# Reading an Antibody Interface, One Edit at a Time

The surface this binder covers belongs to the alpha subunit of a 2-oxoacid:acceptor oxidoreductase from Bacteroidota. It is a patchwork of helix faces, a strand edge, connecting loops and the tail at the chain's end, and it is rich in charge, with acidic and basic side chains lying close together. All structures and binding outcomes described here were computed, not measured in a laboratory.

The target's sequence: MYGDKDDAELLIVGFGSTFGHLYSAMEELRAKGRKAAIAQFKYINPLPANTSEVLKRYPKVVVAEQNMGQLATYLRSKVDGFVPEQFNQVKGQPFVVSELVEAFGRMFTD

The binder is an antibody Fv with a heavy chain (HC) and a light chain (LC), each numbered sequentially from its own first residue.

The starting binder's sequence: VH: QVQLQQSDAELVKPGASVKISCKASGYIFTNAQIHWVKQKPEQGLEWIGYIDLKSGNTKYNEKFKGKATLTADKSSSTAYMQLNSLTSEDSAVYFCKMRPRSYWGQGTTLTVSS VL: DIVMTQSQKFMSTSLGNRVSVTCKASQNVYSFFAWFQQKPGQSPKTLIYSIDRRHSGVPDRFTGSGSGTDFTLTINNVQSEDLAEYFCQQNYDFPATFGGGTKLEIK

This is the structural model for those sequences.
């Protein structure tokens, strides 16, 4: 867990090698005065014991992945009532930080 | 619901200081920020800065550094803006605004007159 | 500082018409863009945030559009209570900045 862990408006959720770009997007949002945190999974089977608590702590959660939403679907199947925002990129390329900032920025309220 | 109640209008002399309050009531998010905005008659809006109610951290528009000082009292959920060395250019209506969820105070009119 | 330009300071229209208020940013502000309404003698009210998302309680006749540097507030079926000044704002980079405003008159 990184960023504004106790008071984030947005939790960014990722898995594996996406961390660097997601972290950079979180830090840009924080530098612009937004409260954001990141939870990056290393292992998802089994899920960490506190997964449900962490995912439900924040007013908005986005699952960012480089597929059609496999992680988001898995987490919804394991965590009751969890319906995240999704950012899915199926391009075979790394995330572009400016695109993440654009997409995540829309998930903050005024 | 959150309500922001600002202190009453002020009439002050040049060179004085004034402290405007903004009291938040109702449900207040732990991540709440109070932003301050200046509006002069027949002119636009200027962003002064914000204060994070939990941490007390501030961010200022460079134009207002040295002019404005933002503080907060966590126990009363009240933000304050002190304006120093007042001139006629400081005569304006000052608004506080909470983020997230964009709640606005009613405004405080400051008149600086000799 | 990012300059927000509203080229029309004053607009006049009739009840039921459609009007558009425009705003241009001096650089890309991504989705960090909002529209405010200020009625005479009142504090500002948020209408639109994140370019095109209506704030709670805002009628659906108010819509936002645009991207990057060019933004539009559209008011469909203008009502008498829409007499106000409309401001755009970016909050992408510090300091947050506002457009100069557009006053809408209902004739």
């Amino acid at each position: 867990m990184y960023g504004d862990k106790d008071d984030a408006e947005l939790l960014i959720v990722g898995f594996g090698s996406t961390f660097g770009h997601l972290y950079s997007a979180m830090e840009e949002l924080r530098a612009k005065g937004r409260k954001a945190a990141i939870a990056q999974f290393k292992y998802i089977n089994p899920l960490p014991a506190n997964t449900s608590e962490v995912l439900k702590r924040y007013p908005k959660v986005v699952v960012a992945e480089q597929n059609m939403g496999q992680l988001a679907t898995y987490l919804r199947s394991k965590v009751d009532g969890f319906v995240p925002e999704q950012f899915n990129q199926v391009k075979g390329q790394p995330f572009v930080v400016s695109e993440l900032v654009e997409a995540f920025g829309r998930m903050f309220t005024d | 619901q959150v309500q922001l109640q600002q202190s009453d209008a002020e009439l002050v002399k040049p060179g004085a200081s004034v402290k405007i309050s903004c009291k938040a009531s109702g449900y207040i998010f732990t991540n709440a920020q109070i932003h301050w905005v200046k509006q002069k008659p027949e002119q636009g809006l200027e962003w002064i800065g914000y204060i994070d109610l939990k941490s007390g951290n501030t961010k200022y528009n460079e134009k207002f550094k040295g002019k404005a000082t933002l503080t907060a009292d966590k126990s009363s959920s009240t933000a304050y803006m002190q304006l120093n060395s007042l001139t006629s250019e400081d005569s304006a209506v000052y608004f506080c605004k909470m983020r997230p969820r964009s709640y606005w105070g009613q405004g405080t009119t400051l008149t600086v007159s000799s | 500082d990012i300059v927000m330009t509203q080229s029309q300071k004053f607009m006049s229209t009739s009840l039921g018409n459609r009007v558009s208020v425009t705003c241009k940013a001096s650089q890309n502000v991504y989705s960090f863009f909002a529209w405010f309404q200020q009625k005479p003698g009142q504090s500002p009210k948020t209408l639109i945030y994140s370019i095109d998302r209506r704030h709670s309680g805002v009628p659906d006749r108010f819509t936002g559009s645009g991207s990057g540097t060019d933004f539009t507030l559209t008011i469909n079926n203008v009502q008498s209570e829409d007499l106000a000044e409309y401001f755009c704002q970016q909050n992408y980079d510090f300091p947050a900045t506002f457009g100069g405003g557009t006053k809408l008159e209902i004739k």

In the starting model, the heavy chain sat over target Asp7, Glu9, Gly33 and Lys35, while the light chain covered the helix residues Leu29, Lys32, Val101, Glu102 and Arg106. Both chains reached the target's tail, Thr109 and Asp110. In each round below, edits were made to the best design so far, called the reference.

## The light chain's first loop and the helices

Here LC S31D and F32V together were predicted to lower binding sharply, so the starting design stayed the reference. LC Ser31 had hydrogen-bonded to target Glu102 and Arg106, and LC Phe32 had rested against Leu29, Arg34, Val101 and Gly105. With both edits the model settled on no reliable placement, so there are no new contacts to read. One likely factor is that valine, smaller and without a ring, could not cover the surface that phenylalanine did.

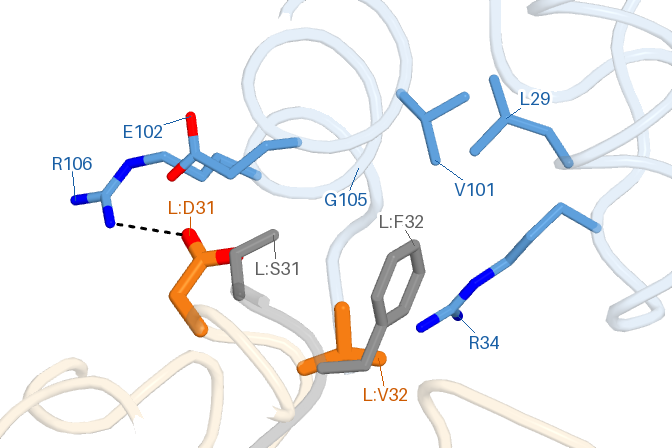
LC S31D and F32V, with the old side chains in gray, the new ones in orange and target Leu29, Arg34, Val101, Glu102, Gly105 and Arg106 in blue. Only one of the repeated predictions is pictured each time, with dashes for its possible hydrogen bonds; some don't hold up in repeat predictions, and the text doesn't count them.

Bearing the LC Y30I and F32Y substitutions, the binder was predicted to bind less strongly than the starting design, which remained the reference. Ile30 kept Tyr30's contact with target Glu102. Tyr32 still met Arg34 and Gly105 but lost Leu29 and Val101. Nearby, the backbone hydrogen bond from LC Ser31 to Glu102 also went, as did LC Thr46's contact with Asp110. Tyrosine's added hydroxyl probably suits the greasy Leu29 and Val101 less well than a plain phenyl ring, though the two edits were not separated.

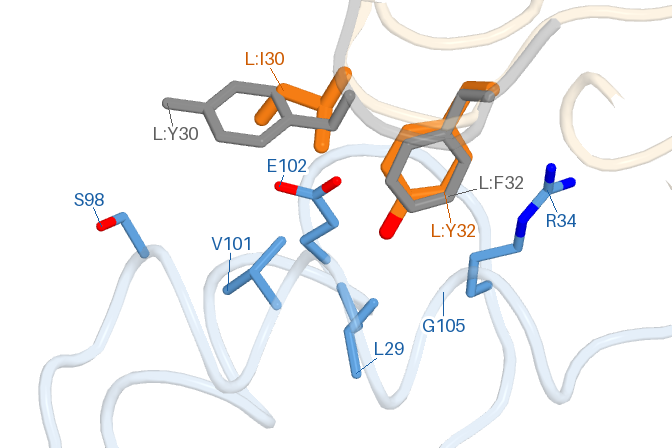
LC Y30I and F32Y, shown with target Leu29, Arg34, Ser98, Val101, Glu102 and Gly105.

## The target's tail

Re: LC Y49D and S50Q on this binder, the pair was predicted to give tighter binding, and the edited design became the new reference. Tyr49, a framework residue, had leaned on target Thr109 and Asp110. Asp49 kept the contact with Asp110 and hydrogen-bonded to its backbone. Ser50 had used its own backbone to bond with Arg106, whereas the Gln50 side chain reached the backbones of Gly105 and Phe108 and lay against Arg106. HC Arg99 also formed a salt bridge with Asp110, although some hydrogen bonds to Thr109 and Glu102 were lost. The gain plausibly came from polar side chains meeting exposed backbone, but the credit cannot be split between the two.

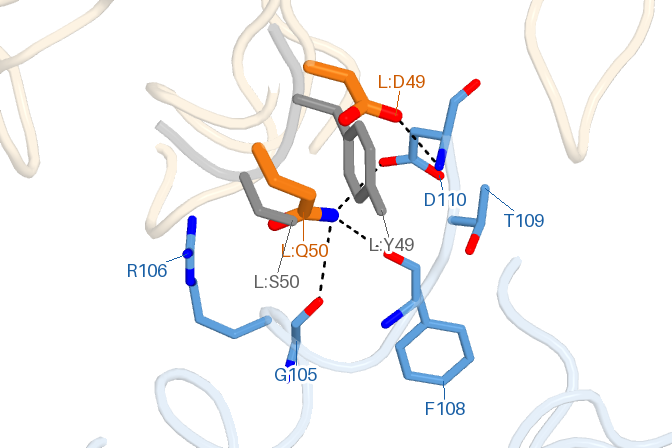
LC Y49D and S50Q, shown with target Gly105, Arg106, Phe108, Thr109 and Asp110.

Here HC Y50Q and R101H were predicted to keep binding about steady, and the reference was unchanged. HC residue 50 brushed target Gly33 only lightly, as tyrosine or as glutamine. HC Arg101 had made slight contact with Thr109 and Asp110, and His101 formed a backbone-to-backbone hydrogen bond with Asp110. Elsewhere, HC Lys97 took up a salt bridge with Asp110 while HC Arg99 gave its own up, and HC Gln33 lost its hydrogen bond to the Gly33 backbone. These gains and losses seem to have roughly cancelled.

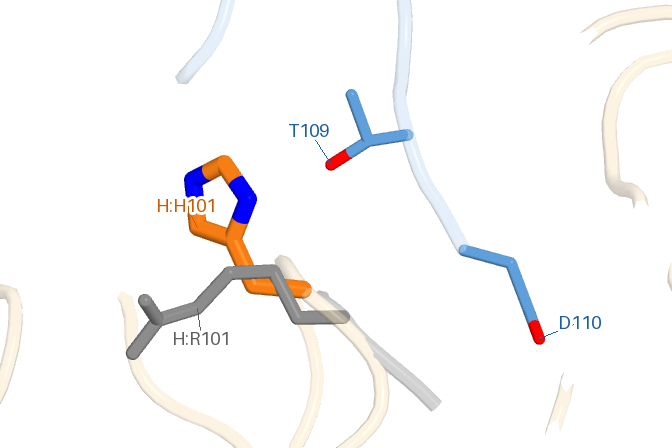
HC R101H, shown with target Thr109 and Asp110.

## Around Lys35, Gly33 and Lys32

Bearing the HC D52Y and LC N91Y substitutions, the binder was predicted to bind far less strongly, and the reference stood. HC Asp52 had formed a salt bridge with target Lys35 while sitting uncomfortably near Asp7, another acid. Tyr52 made only slight contact with Lys35. LC Asn91 had bonded through its backbone to Arg34. Tyr91 kept that bond and added contact with Asp110. The visible contacts do not account for so large a drop, and this round alone cannot say which edit caused it.

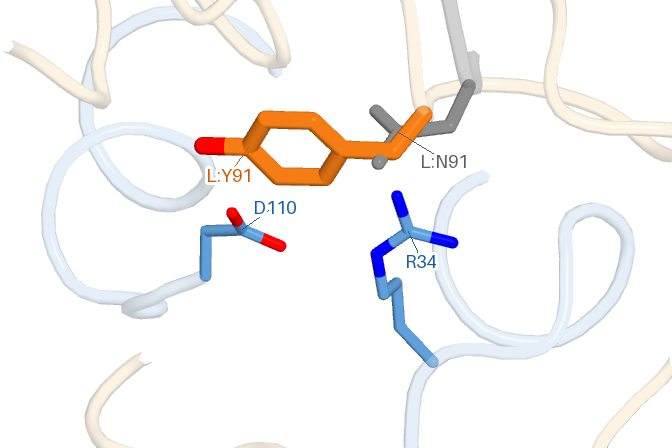
LC N91Y, shown with target Arg34 and Asp110.

Re: HC D52Y on this binder, made alone, binding was predicted to be about the same as the reference, which was kept. Tyr52 now lay firmly against target Lys35. The salt bridge was gone, but so was the crowding of like charges with Asp7, and these two changes may have offset each other. HC Gln33's bond to the Gly33 backbone and a backbone bond from HC Ser102 to Asp110 were also lost, without a predicted cost overall. Set beside the previous round, this points to LC N91Y, or its pairing with D52Y, as the source of the earlier drop.

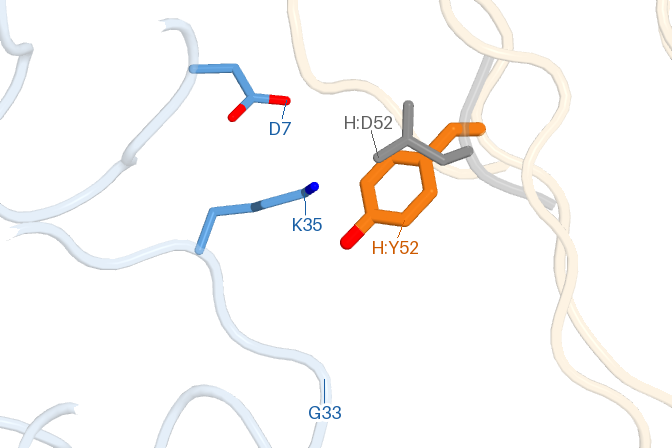
HC D52Y, shown with target Asp7, Gly33 and Lys35.

Here LC D93E and F94M together were predicted to lower binding, and the reference was retained. LC Asp93 had both touched target Lys32 and paired with its charge. Glu93 kept the salt bridge but lost the close contact. LC Phe94 had lain against Lys32 and Gly33, where Met94 made only faint contact. Methionine has no flat aromatic ring to spread over the lysine, which may have mattered, though the edits were not tested apart.

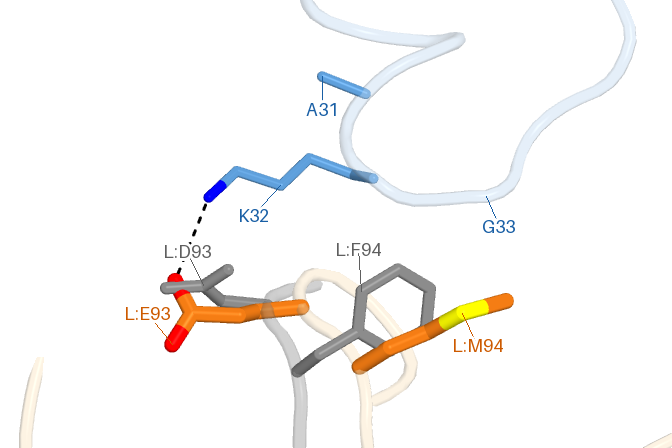
LC D93E and F94M, shown with target Ala31, Lys32 and Gly33.

Bearing the HC Y50L substitution, the binder was predicted to bind with nearly unchanged strength, and the reference stayed in place. Tyr50's light touch on target Gly33 disappeared, leaving Leu50 without a lasting contact. HC Asn31 meanwhile settled against Asp7, and HC Pro100 against Glu9. A side chain that contributed so little contact probably had little to lose.

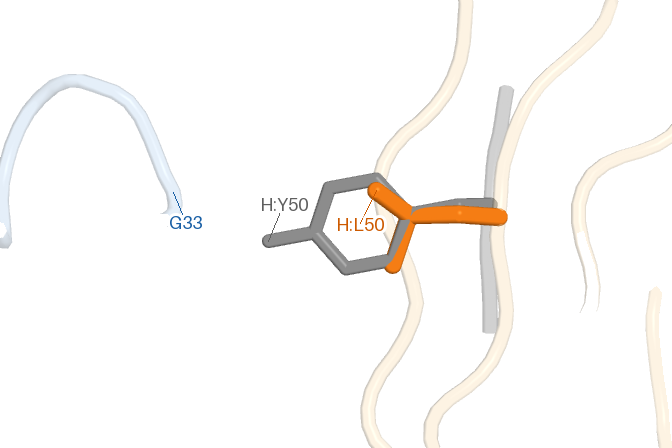
HC Y50L, shown with target Gly33.

## The heavy chain's loops

Re: HC R99G and P100Q on this binder, the pair was predicted to loosen binding greatly, so the reference was not replaced. HC Arg99 had formed salt bridges with target Glu9 and Asp110 while lying close to Arg34, and HC Pro100 had rested on Thr109. The edited loop found no dependable position in the model. Glycine has no side chain and so no charge to offer the two acids, which is a likely part of the loss. The share due to P100Q is unknown.

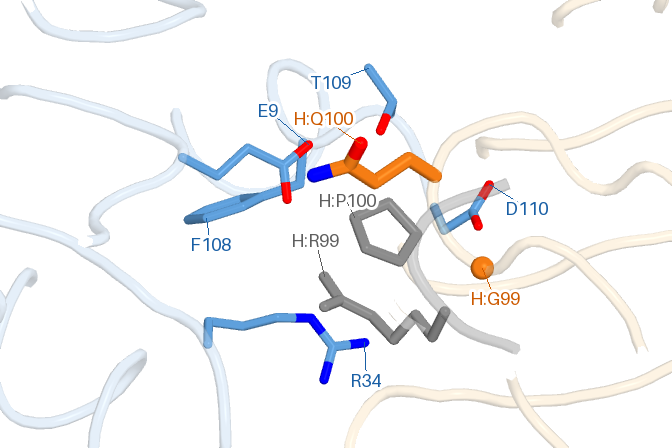
HC R99G and P100Q, shown with target Glu9, Arg34, Phe108, Thr109 and Asp110.

Here HC D52V and LC D93N were predicted to lower binding severely, and the reference carried on. HC Val52 held no lasting contact where Asp52 had paired with target Lys35. LC Asn93 only grazed Lys32, without the former salt bridge. HC Pro100 also lost Thr109, LC Tyr30 lost Val101, and the LC Gln50 side chain lost its bond to the Gly105 backbone. Asparagine is neutral, so losing the charge opposite Lys32 is a plausible contributor, but the two edits came together.

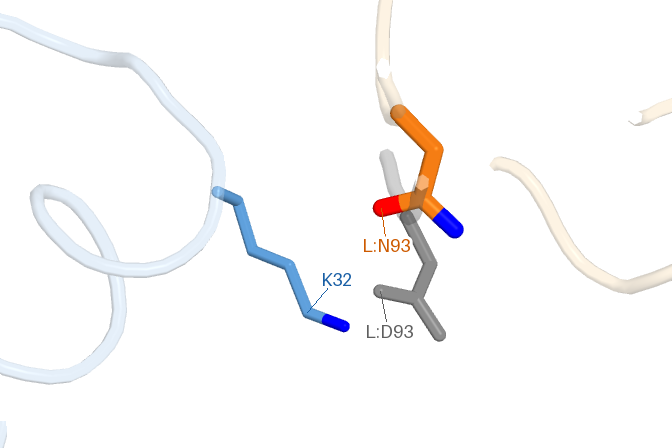
LC D93N, shown with target Lys32.

Bearing the HC Q33L and D52Q substitutions, the binder was predicted to bind much less strongly, and the reference held. HC Gln33 had hydrogen-bonded to the backbone of target Gly33, and HC Asp52 had paired with Lys35. The model gave no trustworthy arrangement for the replacements. Leucine's side chain cannot form a hydrogen bond, yet earlier variants had lost the Gln33 bond without a predicted penalty, so that loss alone does not explain the result.

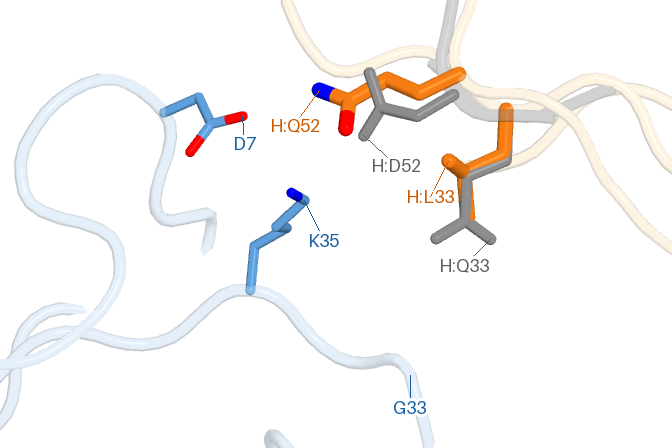
HC Q33L and D52Q laid onto the earlier design's pose, shown with target Asp7, Gly33 and Lys35.

Re: HC D52Y and LC H55F on this binder, the combination was predicted to bind more tightly, and it became the new reference. Tyr52 again lay against target Lys35 in place of Asp52's salt bridge. LC residue 55 had no lasting contact with the target, either as histidine or as phenylalanine. HC Arg101 gained a backbone-to-backbone bond with Asp110, and the HC Ser102 side chain bonded to the same residue's backbone. Because D52Y alone had been predicted neutral, H55F seems to have helped, at least beside Tyr52, but the contacts do not show how.

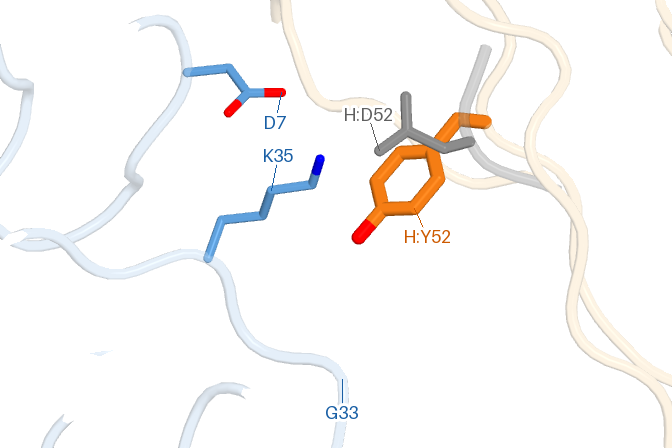
HC D52Y, shown with target Asp7, Gly33 and Lys35.

## The light chain over Glu102 and Lys32

Here HC Y52L and LC S31N were predicted to lower binding by a wide margin, and the reference was kept. Leu52 still rested on target Lys35. LC Ser31 had hydrogen-bonded to the Arg106 backbone, while Asn31 bonded to that of Glu102 and touched Gly105 and Arg106. HC Arg101 and Ser102 lost their bonds to Asp110, though HC Lys97 gained a salt bridge there. The weaker hold on the tail fits the direction of the result but hardly its size.

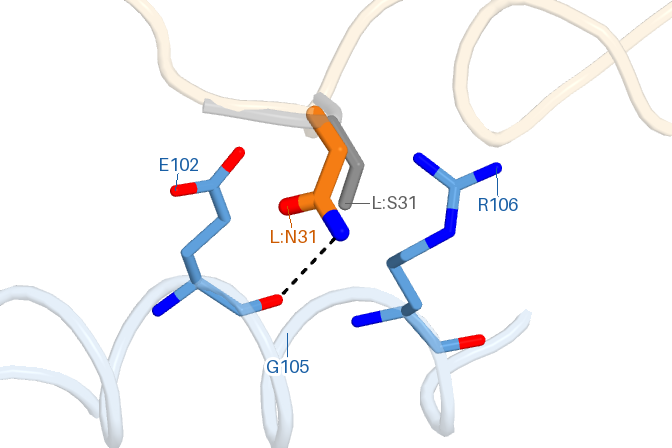
LC S31N, shown with target Glu102, Gly105 and Arg106.

Bearing the LC Y30F and F94Y substitutions, the binder was predicted to bind less strongly, and the reference stayed. Phe30 kept Tyr30's contacts with target Val101 and Glu102. Tyr94 still covered Lys32, and added contact with Gly33 and a hydrogen bond to the Lys32 backbone. The one loss was LC Asp49's contact with Asp110. The contacts leave the decline largely unexplained.

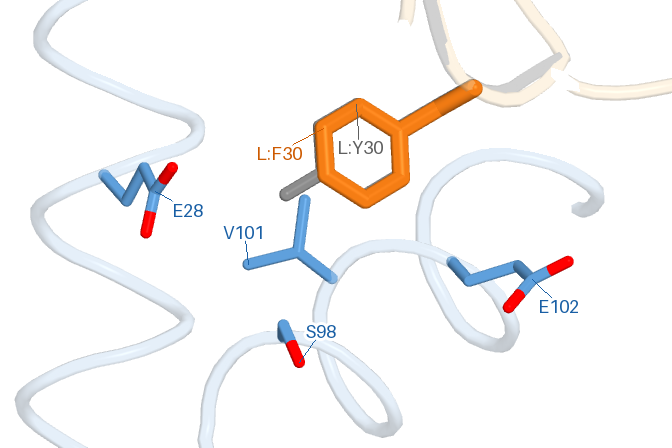
LC Y30F, shown with target Glu28, Ser98, Val101 and Glu102.

Re: HC R99K and LC Y30F on this binder, the two together were predicted to loosen binding greatly, and the reference was unchanged. HC Lys99 still touched target Asp110 and sat near Arg34, but both of Arg99's salt bridges, to Glu9 and Asp110, were gone. LC Phe30 kept Glu102 and lost Val101, and HC Ser102 lost its bond to Asp110. Lysine carries the same charge as arginine on a smaller group, perhaps less able to serve two acids at once.

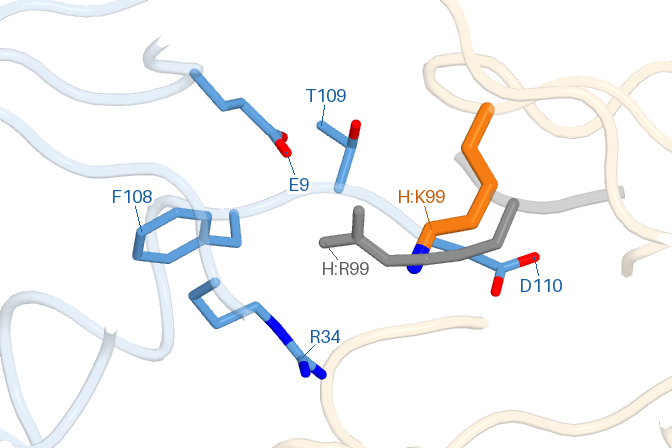
HC R99K, shown with target Glu9, Arg34, Phe108, Thr109 and Asp110.

Here LC Y92D, made alone, was predicted to raise binding, and it became the new reference. Tyr92 had hydrogen-bonded to target Glu28 and lain against Lys32. Asp92 gave up Glu28 but kept Lys32 and formed a salt bridge with it. LC Tyr30 and Phe32 moved into contact with Lys32 too, while neighboring LC Asp93 lost its salt bridge. An acid facing a lysine is a natural match, and that probably explains much of the gain.

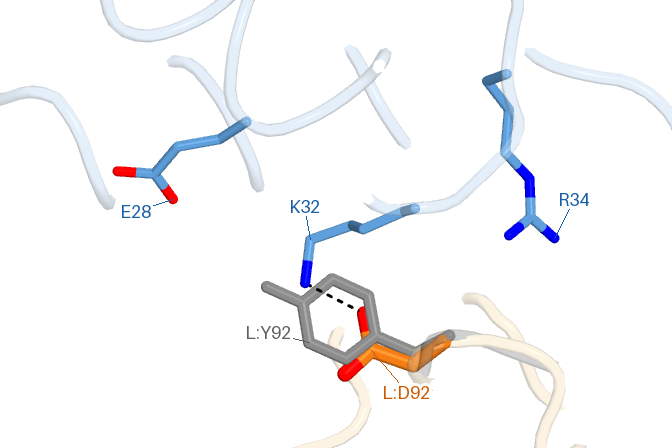
LC Y92D, shown with target Glu28, Lys32 and Arg34.

This last design was the best overall, predicted to bind far more strongly than the start. It carries HC D52Y with LC Y49D, S50Q, H55F and Y92D.

The final binder's sequence: VH: QVQLQQSDAELVKPGASVKISCKASGYIFTNAQIHWVKQKPEQGLEWIGYIYLKSGNTKYNEKFKGKATLTADKSSSTAYMQLNSLTSEDSAVYFCKMRPRSYWGQGTTLTVSS VL: DIVMTQSQKFMSTSLGNRVSVTCKASQNVYSFFAWFQQKPGQSPKTLIDQIDRRFSGVPDRFTGSGSGTDFTLTINNVQSEDLAEYFCQQNDDFPATFGGGTKLEIK

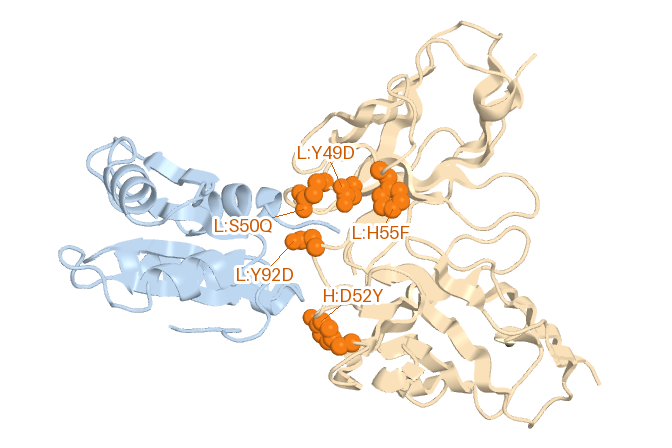
The whole final complex, with the target in pale blue, the binder in pale orange and the side chains that differ from the start as orange spheres.

## What this target wants from a binder

The predictions favor an arginine at HC 99, where it can pair with target Glu9 and Asp110. Glycine and lysine there both fell far behind, though each came with another edit. Near target Lys32, they favor acid on the light chain. Aspartate at LC 92 helped on its own, and the changes tried at LC 93 accompanied losses.

Phenylalanine looks best at LC 32, against Leu29 and its neighbors, and at LC 94, over Lys32. Serine at LC 31 and tyrosine at LC 30 are also worth keeping, since every pair that changed them was predicted to do worse. Toward the tail, polar side chains at LC 49 and 50 that reach the target's backbone appear useful.

HC 52 accepted aspartate or tyrosine near Lys35, while valine, glutamine and leucine appeared only in losing pairs. HC 50 seems free to vary. The cautions are a bulky tyrosine at LC 91, neutral replacements for charges that pair with the target, and the assumption that more contacts always mean better predicted binding.